# Reading a Nanobody Interface on Ribonuclease VapC

Target, ribonuclease VapC from Bacteria (the chain shown may be a single domain): MFLVDTNVVSELIRPRPHLPVVRRLLSIDPALLFASEITRYELRFGAAIHPRSQDIWSRVESEILPLPTWLPVDEDVSLATADLCALLRKSGKPIEMPDALLAATARVHDLVLVTRNVRHFQNVPALAVENWFSGE

Starting binder, a 116-residue nanobody: EVQLVESGGGQVETGGSLRLSCQASGSTSNIVIMAWFRQRPGKEREFVATISFINDKITYGSSVKGRFTISRDNAKSTVYLQMNSLKPEDTAVYYCYAHAKGRKSWGQGTQVTVSS

A model of the two together, with the target as the first chain:
């Protein structure tokens, strides 16, 4: 079961997509694919600042939003995010809060995080991470 | 922990209907999705339908879309699969599945047999 980030799902609407990533996204059973509401925020924000915002958002709505189960930033995720941020700060290896939200969501739900930015998560304990852009 | 019990399986003729039920019990407040999978003879387990407990979004497998309907009882953590226009290729063991915040639960399965 997978939690996909903004960069991974954005391939579905890129002009020149990474085809292996797109094929893998579309091949996963709908019950096994998840995304965080922070990813929905990032998709909406990216479209809203674009000169062609309505066109971009229309493609997001048709190609991305229907695909995963969207996981809320609820109490369990919020508390886990704060604890993760505190842990990594105390160890001298701080994490940015959006990355911490994503990591905490994956840990709370026991999901494999799929991201291009694997090194952002290298110090997060008990987190499985995959990069579908580099193969395996 | 979530326990899942399927019921409603049985034998029916081609073109007939069956309704499967799946009752979830235990720590049901954390359920995110419930789904139906099936395993046809000699095949791998395949996705049938899912319903989100977050927003009631429904998705169907392509082989059952238009013939099967998933629903849930708001009061009972129970999910139903209404199976219409049944075909011999729908013969399988049907499994209920739940994802509940890091807990993956499977039912024992219920046999559906569609005779010609």
């Amino acid at each position: 079961m997978f939690l996909v980030d903004t960069n991974v799902v954005s391939e579905l609407i890129r002009p020149r997509p990474h085809l292996p990533v797109v094929r893998r996204l579309l091949s996963i059973d709908p019950a096994l694919l998840f995304a965080s509401e922070i990813t929905r925020y990032e998709l909406r924000f990216g479209a809203a600042i674009h000169p062609r915002s309505q066109d971009i958002w229309s493609r997001v709505e048709s190609e991305i939003l229907p695909l995963p189960t969207w996981l809320p930033v609820d109490e369990d995720v919020s508390l886990a995010t704060a604890d993760l941020c505190a842990l990594l700060r105390k160890s001298g290896k701080p994490i940015e809060m959006p990355d911490a939200l994503l990591a905490a969501t994956a840990r709370v739900h026991d999901l494999v995080l799929v991201t291009r930015n694997v090194r952002h998560f290298q110090n997060v304990p008990a987190l499985a991470v995959e990069n579908w852009f580099s193969g395996e | 922990e979530v326990q899942l019990v399927e019921s409603g399986g049985g034998q029916v003729e081609t073109g007939g209907s069956l309704r499967l039920s799946c009752q979830a019990s235990g720590s049901t407040s954390n359920i995110v999705i419930m789904a139906w999978f099936r395993q046809r003879p000699g095949k791998e387990r395949e996705f049938v339908a899912t319903i989100s407990f977050i927003n009631d979004k429904i998705t169907y497998g392509s082989s059952v879309k238009g013939r099967f309907t998933i629903s849930r009882d708001n009061a009972k953590s129970t999910v139903y699969l209404q199976m219409n226009s049944l075909k011999p290729e729908d013969t399988a063991v049907y499994y209920c599945y739940a994802h509940a915040k890091g807990r993956k639960s499977w039912g024992q399965g219920t046999q559906v047999t569609v005779s010609s």

Both chains are numbered sequentially, so the binder's numbers do not follow an antibody scheme. Each effect below is a score computed from a predicted structure, and no experiment has confirmed any of them.

Consider the site first. The target offers a greasy patch made of Pro30, Ala31, Leu32 and Phe34, with Thr69, Trp70 and Leu71 on a neighbouring strand and Met1 close by. Around it lie a proline-rich loop, Pro66 to Pro68, and acidic residues: Asp74, Asp76 and Asp110. On the binder, framework Phe37 and Phe47 and CDR1 Ile33 cover Ala31, while CDR2 Lys57 and Thr59 meet Pro66 and Pro30. In CDR3, Tyr97, His99 and Lys104 contact Met1, and Lys101 forms salt bridges with Asp74 and Asp76.

This binder is our first template. Each candidate mutates the current template, and replaces it only if predicted to be better.

## 1. H99R and K104Y

Problem: In the template's CDR3, His99 packs against the target's Met1, Phe34 and His109 and hydrogen-bonds to His109; Lys104 rests on Met1. How is the thermodynamic favourability of binding affected by H99R with K104Y?

Solution: It is predicted to go down, by a wide margin, and the template stays. The model settles on no dependable pose, so there are no new contacts to read. Perhaps a long, charged arginine suits the space of a compact aromatic poorly, but the two mutations cannot be separated.

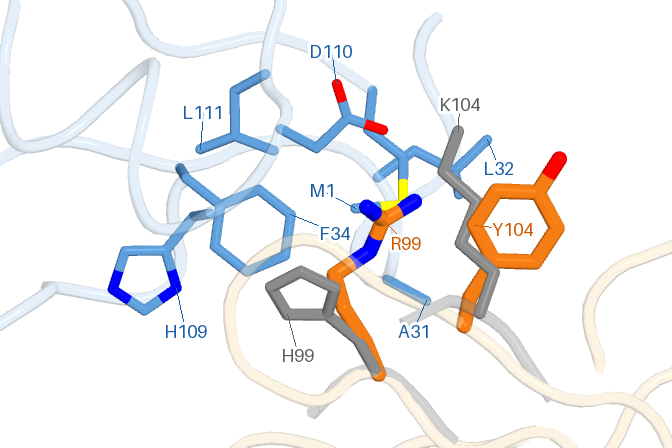
H99R and K104Y laid onto the earlier design's pose, near target residues Met1, Phe34, His109 and Asp110; old side chains are gray, new ones orange and the target's residues blue. In every panel, a dashed line is a polar contact in that particular model; the discussion ignores those that don't recur across predictions.

## 2. I54M

Problem: Ile54, in CDR2, only grazes the target's Thr69, Trp70, Leu71 and Pro72. If you tried I54M in the binder, what outcome for binding would you anticipate?

Solution: A decline is predicted, so Ile54 stays. Met54 does pack against Pro72, a firmer contact than isoleucine had. The contacts therefore do not explain the result.

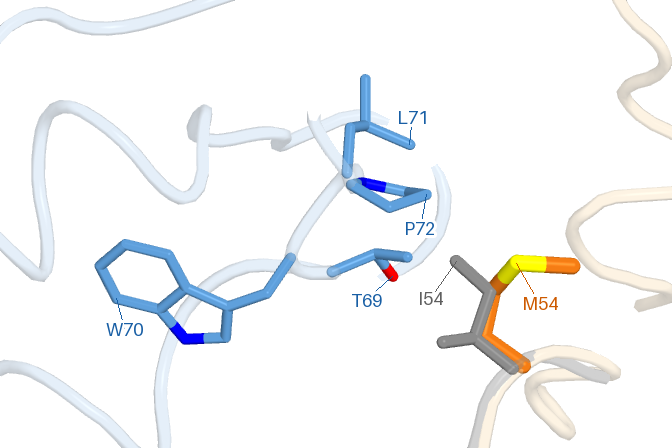
I54M beside target residues Thr69, Trp70, Leu71 and Pro72.

## 3. T50D and I54Y

Problem: Thr50 lightly touches the target's Pro30 and Ala31, and Ile54 skims Thr69 to Pro72. Both sit in CDR2. Predict the outcome of T50D with I54Y on complex formation with the target.

Solution: Complex formation is predicted to be strongly disfavoured, and the template is kept. No reliable pose emerges. One plausible reason is that Asp50 brings a negative charge to a greasy patch with the target's Asp29 next door, though I54Y may share the blame.

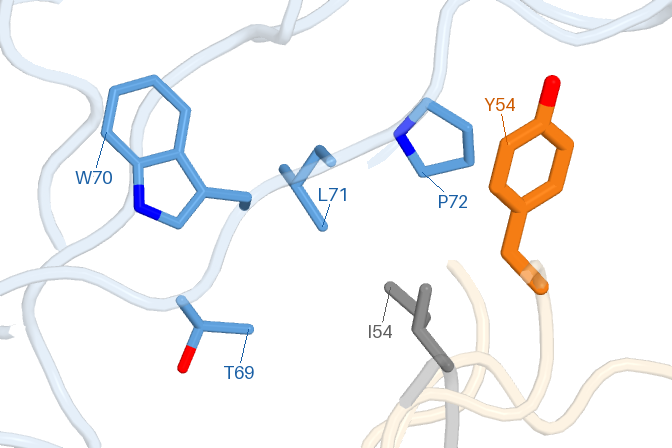
I54Y beside target residues Thr69, Trp70, Leu71 and Pro72.

## 4. K104R

Problem: Lys104, in CDR3, packs on the target's Met1 and makes no salt bridge, although Asp110 is nearby. How is the thermodynamic favourability of binding affected by K104R?

Solution: It is predicted to go up, and Arg104 enters the template. The new side chain still covers Met1, and adds a salt bridge with Asp110 and a hydrogen bond to that residue's backbone. Since this mutation stands alone, the gain is its own; arginine's several polar groups probably let it serve both contacts.

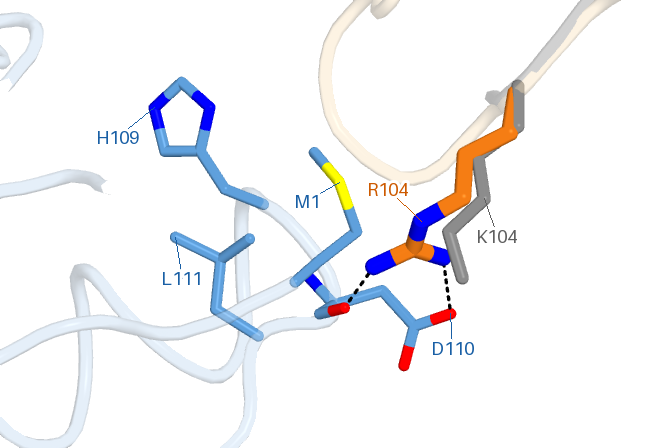
K104R beside target residues Met1, His109, Asp110 and Leu111.

## 5. V32G, I33T, Y97D and H99Y

Problem: In CDR1, Val32 brushes the target's Phe34, Thr69, Leu71 and His109, and Ile33 packs on Ala31 and Thr69. In CDR3, Tyr97 lightly meets Met1, Ala31 and Leu32, while His99 holds Met1, Phe34 and His109. If you tried all four mutations in the binder, what outcome for binding would you anticipate?

Solution: A steep decline is predicted, and none is carried forward. The model gives no trustworthy pose. The set strips greasy bulk from three positions facing a greasy patch, which is a likely cause, but no single mutation can be blamed.

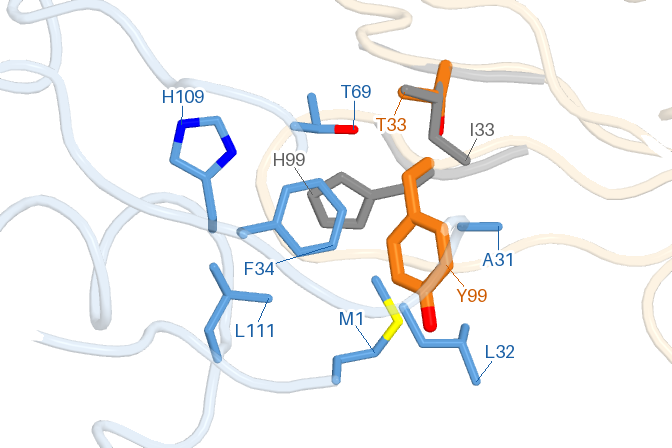
H99Y and I33T laid onto the earlier design's pose, near target residues Met1, Ala31, Phe34, Thr69 and His109.

## 6. I33V, K57R, I58K and G102P

Problem: Ile33 packs on the target's Ala31 and Thr69. Lys57 packs on Pro66 and hydrogen-bonds to its backbone, Ile58 has no steady contact, and Gly102, in CDR3, pairs backbone to backbone with Val108. Predict the outcome of the four mutations on complex formation with the target.

Solution: Complex formation is predicted to be favoured, and all four join the template. Arg57 now hydrogen-bonds to the backbones of Pro66 and Pro68, and Arg104 gains a bond to the backbone of His109. Val33 keeps only Thr69, Lys58 touches nothing steadily, and Pro102 gives up the backbone pairing. Arginine's extra hydrogen-bonding capacity may help, but the credit belongs to the group.

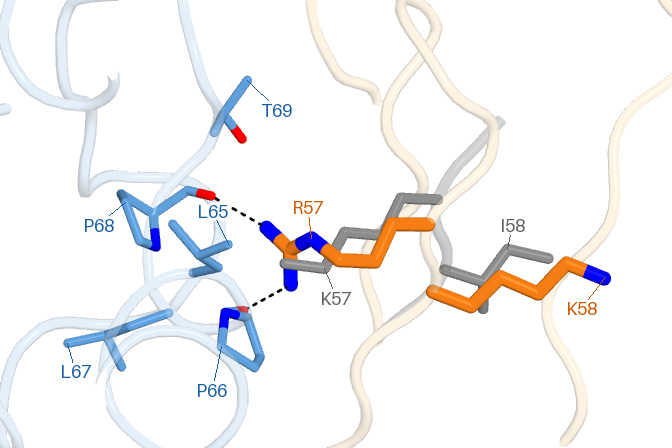
K57R and I58K beside target residues Leu65, Pro66, Leu67, Pro68 and Thr69.

## 7. P102V

Problem: Pro102 now only grazes the target's Val108, His109 and Asp110. How is the thermodynamic favourability of binding affected by P102V?

Solution: It is predicted to go down, so Pro102 remains. Yet Val102 restores the backbone pairing with Val108 and packs on Val108 and Asp110, while Tyr97 packs on Met1 and Lys101 on Val108. Only Val33's packing on Thr69 is lost. The contact list, richer overall, does not account for the drop.

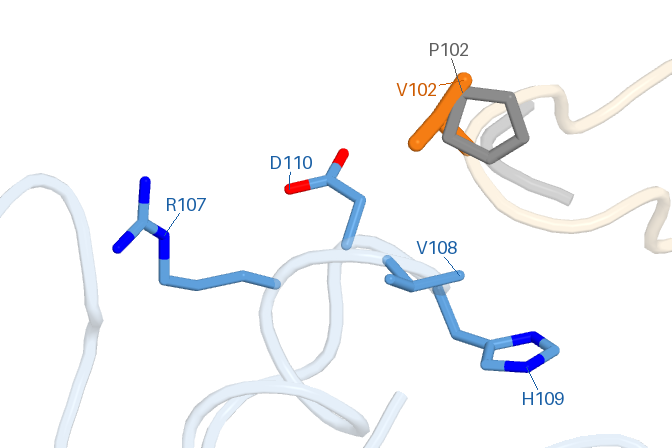
P102V beside target residues Arg107, Val108, His109 and Asp110.

## 8. N30R and N55D

Problem: Asn30 in CDR1 and Asn55 in CDR2 both lack a steady contact with the target. If you tried N30R with N55D in the binder, what outcome for binding would you anticipate?

Solution: An improvement is predicted, and both mutations enter the template. Arg30 forms a salt bridge with the target's Asp76, and Arg57 gains a hydrogen bond to the backbone of Leu65. Asp55 still touches nothing steadily. The new pairing of opposite charges is the likelier source, though the two mutations were not tested apart.

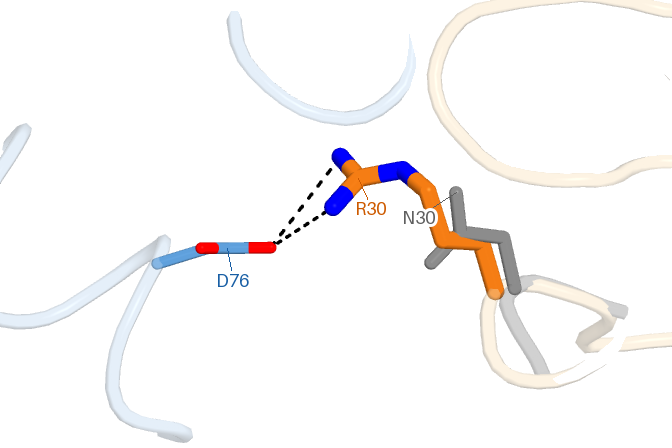
N30R beside target residue Asp76.

## 9. S52G, R57I, K101Y and R104K

Problem: Ser52 barely meets the target's Thr69, and Arg57 grips Pro66 and the Leu65 backbone. Lys101 bridges Asp74 and Asp76 and packs on His109; Arg104 holds Met1, His109 and Asp110. Predict the outcome of the four mutations on complex formation with the target.

Solution: Complex formation is predicted to be heavily disfavoured, and the template is unchanged. There is no pose to rely on. Tyr101 cannot replace lysine's positive charge between two aspartates, which may matter most, but the set does not prove it.

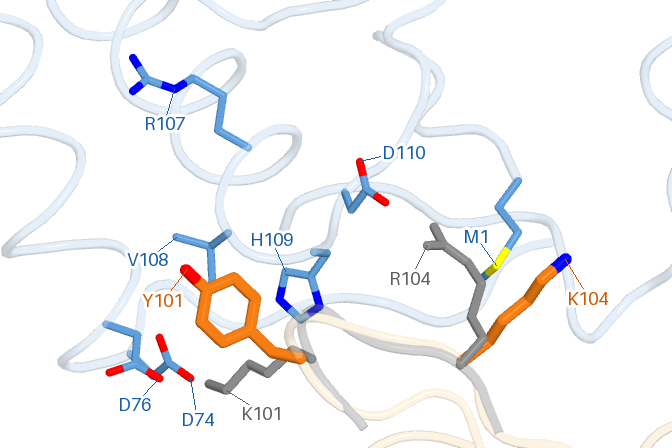
R104K and K101Y laid onto the earlier design's pose, near target residues Met1, Asp74, Asp76, His109 and Asp110.

## 10. K101H

Problem: Take Lys101 by itself, with its salt bridges to the target's Asp74 and Asp76 and its packing on His109. How is the thermodynamic favourability of binding affected by K101H?

Solution: It is predicted to go down sharply, and Lys101 stays. His101 packs on Asp76, Val108 and His109, but both salt bridges vanish. Val33 also loses Thr69, and Arg57 its bond to Leu65. Histidine is shorter and mostly uncharged at neutral pH, so it is probably a poor partner for two acids.

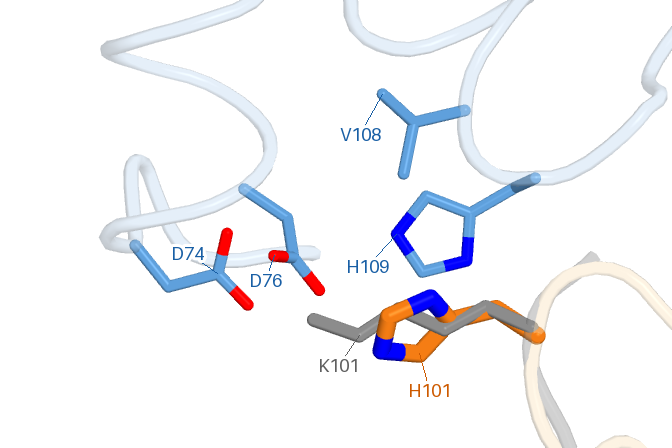
K101H beside target residues Asp74, Asp76, Val108 and His109.

## 11. Y97I and P102H

Problem: Tyr97 now packs on the target's Leu32, and Pro102 grazes Val108, His109 and Asp110. If you tried Y97I with P102H in the binder, what outcome for binding would you anticipate?

Solution: A large decline is predicted, and neither is kept. His102 packs on Val108 and hydrogen-bonds to it through both backbone and side chain. Ile97, however, barely reaches Met1, Thr50 loses Pro30, and Arg104 loses its bond to His109 and its packing on Asp110. The smaller, non-aromatic Ile97 may leave Leu32 uncovered, but the mutations came as a pair.

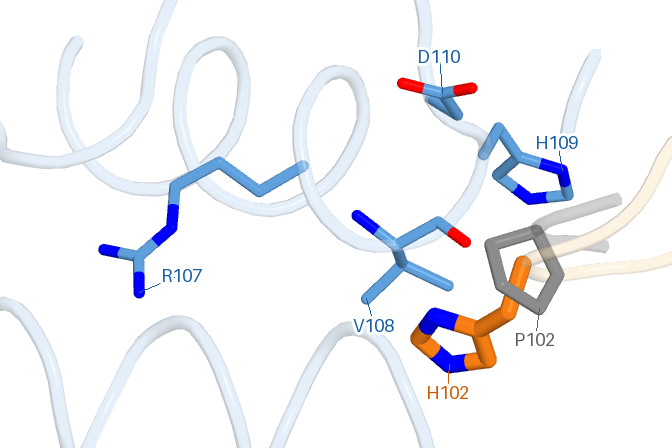
P102H beside target residues Arg107, Val108, His109 and Asp110.

## 12. R30Y, S52Y, R57W and P102D

Problem: Arg30 bridges the target's Asp76, Ser52 brushes Thr69, Arg57 holds Leu65 and Pro66, and Pro102 skims Val108 to Asp110. Predict the outcome of the four mutations on complex formation with the target.

Solution: Complex formation is predicted to be strongly disfavoured, so the template stands. No confident arrangement appears. The set removes two positive charges and adds a negative one against a target rich in aspartates here, a reasonable but unproven explanation.

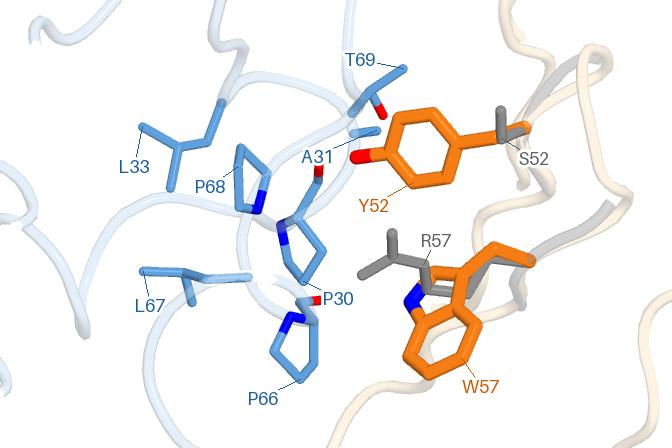
R57W and S52Y laid onto the earlier design's pose, near target residues Pro30, Ala31, Pro66, Pro68 and Thr69.

## 13. R57I and H99Y

Problem: Arg57 packs on the target's Pro66 and hydrogen-bonds to the backbones of Leu65 and Pro66; His99 keeps Met1, Phe34 and His109. How is the thermodynamic favourability of binding affected by R57I with H99Y?

Solution: It is predicted to go down, and far, so both are dropped. Ile57 merely grazes Pro66. Tyr99 still packs on Phe34 and His109 and bonds to His109, but loses Met1. Elsewhere Arg30 loses Asp76, Val33 loses Thr69 and Tyr97 loses Leu32. Tyrosine's larger size may disturb the fit, though R57I is a second suspect.

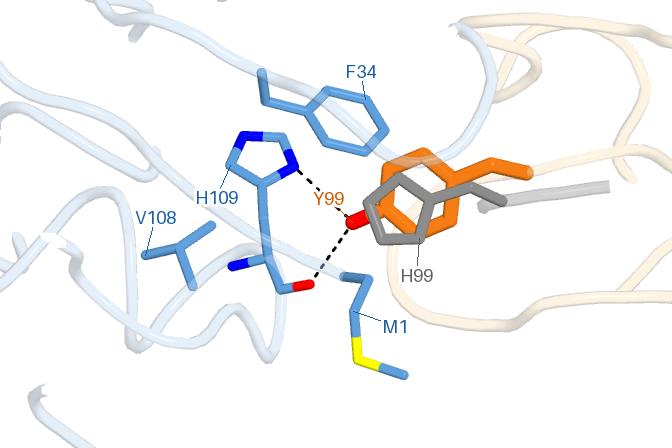
H99Y beside target residues Met1, Phe34, Val108 and His109.

## 14. R57G

Problem: Now isolate Arg57, with the same contacts to the target's Leu65 and Pro66. If you tried R57G in the binder, what outcome for binding would you anticipate?

Solution: Essentially no change is predicted, and the template keeps Arg57. Gly57 has no steady contact, and Val33 loses Thr69. Arg57's visible bonds thus seem to add little to the computed result, perhaps because this polar contact lies at the edge of the site.

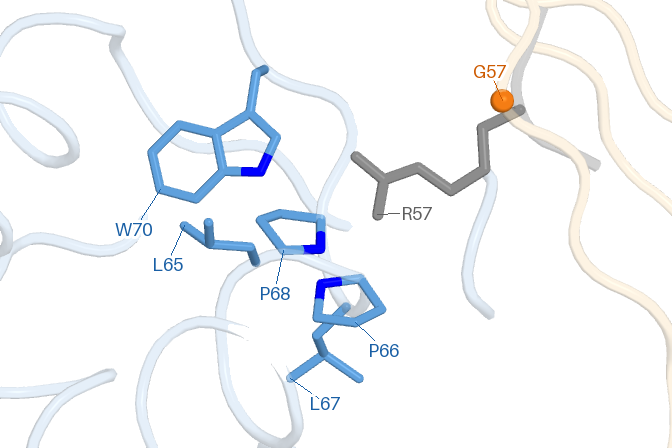
R57G beside target residues Leu65, Pro66, Leu67, Pro68 and Trp70.

## 15. T50V and R57G

Problem: Thr50 now packs on the target's Pro30 and Ala31, and Arg57 is as before. Predict the outcome of T50V with R57G on complex formation with the target.

Solution: The pair is predicted to leave complex formation about where it was, and the template is not replaced. Val50 packs on the same Pro30 and Ala31, while Gly57 again touches nothing steadily. Valine and threonine are close in size, which probably explains the easy exchange.

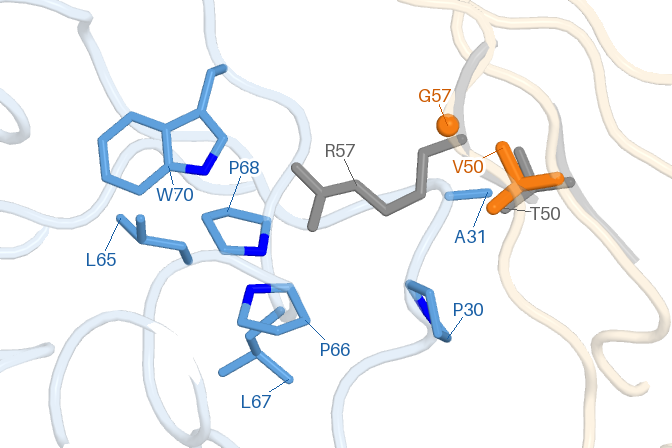
R57G and T50V beside target residues Pro30, Ala31, Leu65, Pro66 and Pro68.

## The final template

The best design overall is the template set by the eighth candidate, carrying N30R, I33V, N55D, K57R, I58K, G102P and K104R. It is predicted to be far better than the starting binder, with a confident modelled interface.

Final binder: EVQLVESGGGQVETGGSLRLSCQASGSTSRIVVMAWFRQRPGKEREFVATISFIDDRKTYGSSVKGRFTISRDNAKSTVYLQMNSLKPEDTAVYYCYAHAKPRRSWGQGTQVTVSS

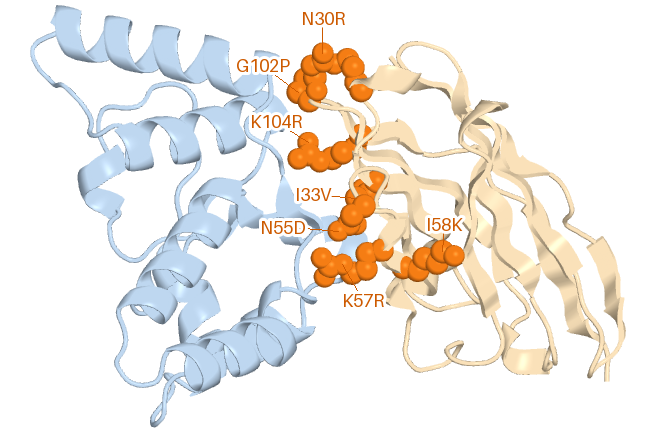
The whole final complex, with the target in pale blue, the binder in pale orange and the side chains that differ from the start as orange spheres.

## What this target wants from a binder

The predictions favor positive charge facing the target's acids. Lys101 is the clearest case: histidine alone costs a great deal. Arg104 beats lysine at Asp110 in a clean test, and Arg30 opposite Asp76 looks helpful, though it arrived with N55D.

Over the greasy patch, they favor a modest hydrophobic side chain at 33, an aromatic at 97 and a compact histidine at 99; the evidence at all three comes from combined mutations. Phe37, Phe47 and Thr59 also cover Pro30 or Ala31 there, but were never varied. Position 50 accepts threonine or valine, while aspartate appeared only in a failing pair.

Ile54 is preferred to methionine and Pro102 to valine, for reasons the contacts do not show. Position 57 is permissive: glycine does about as well as arginine. What to avoid, then, is losing the charge at 101, and probably placing acids against this surface or enlarging residue 99. And be wary of counting contacts, since candidates that gained them were sometimes predicted to be worse.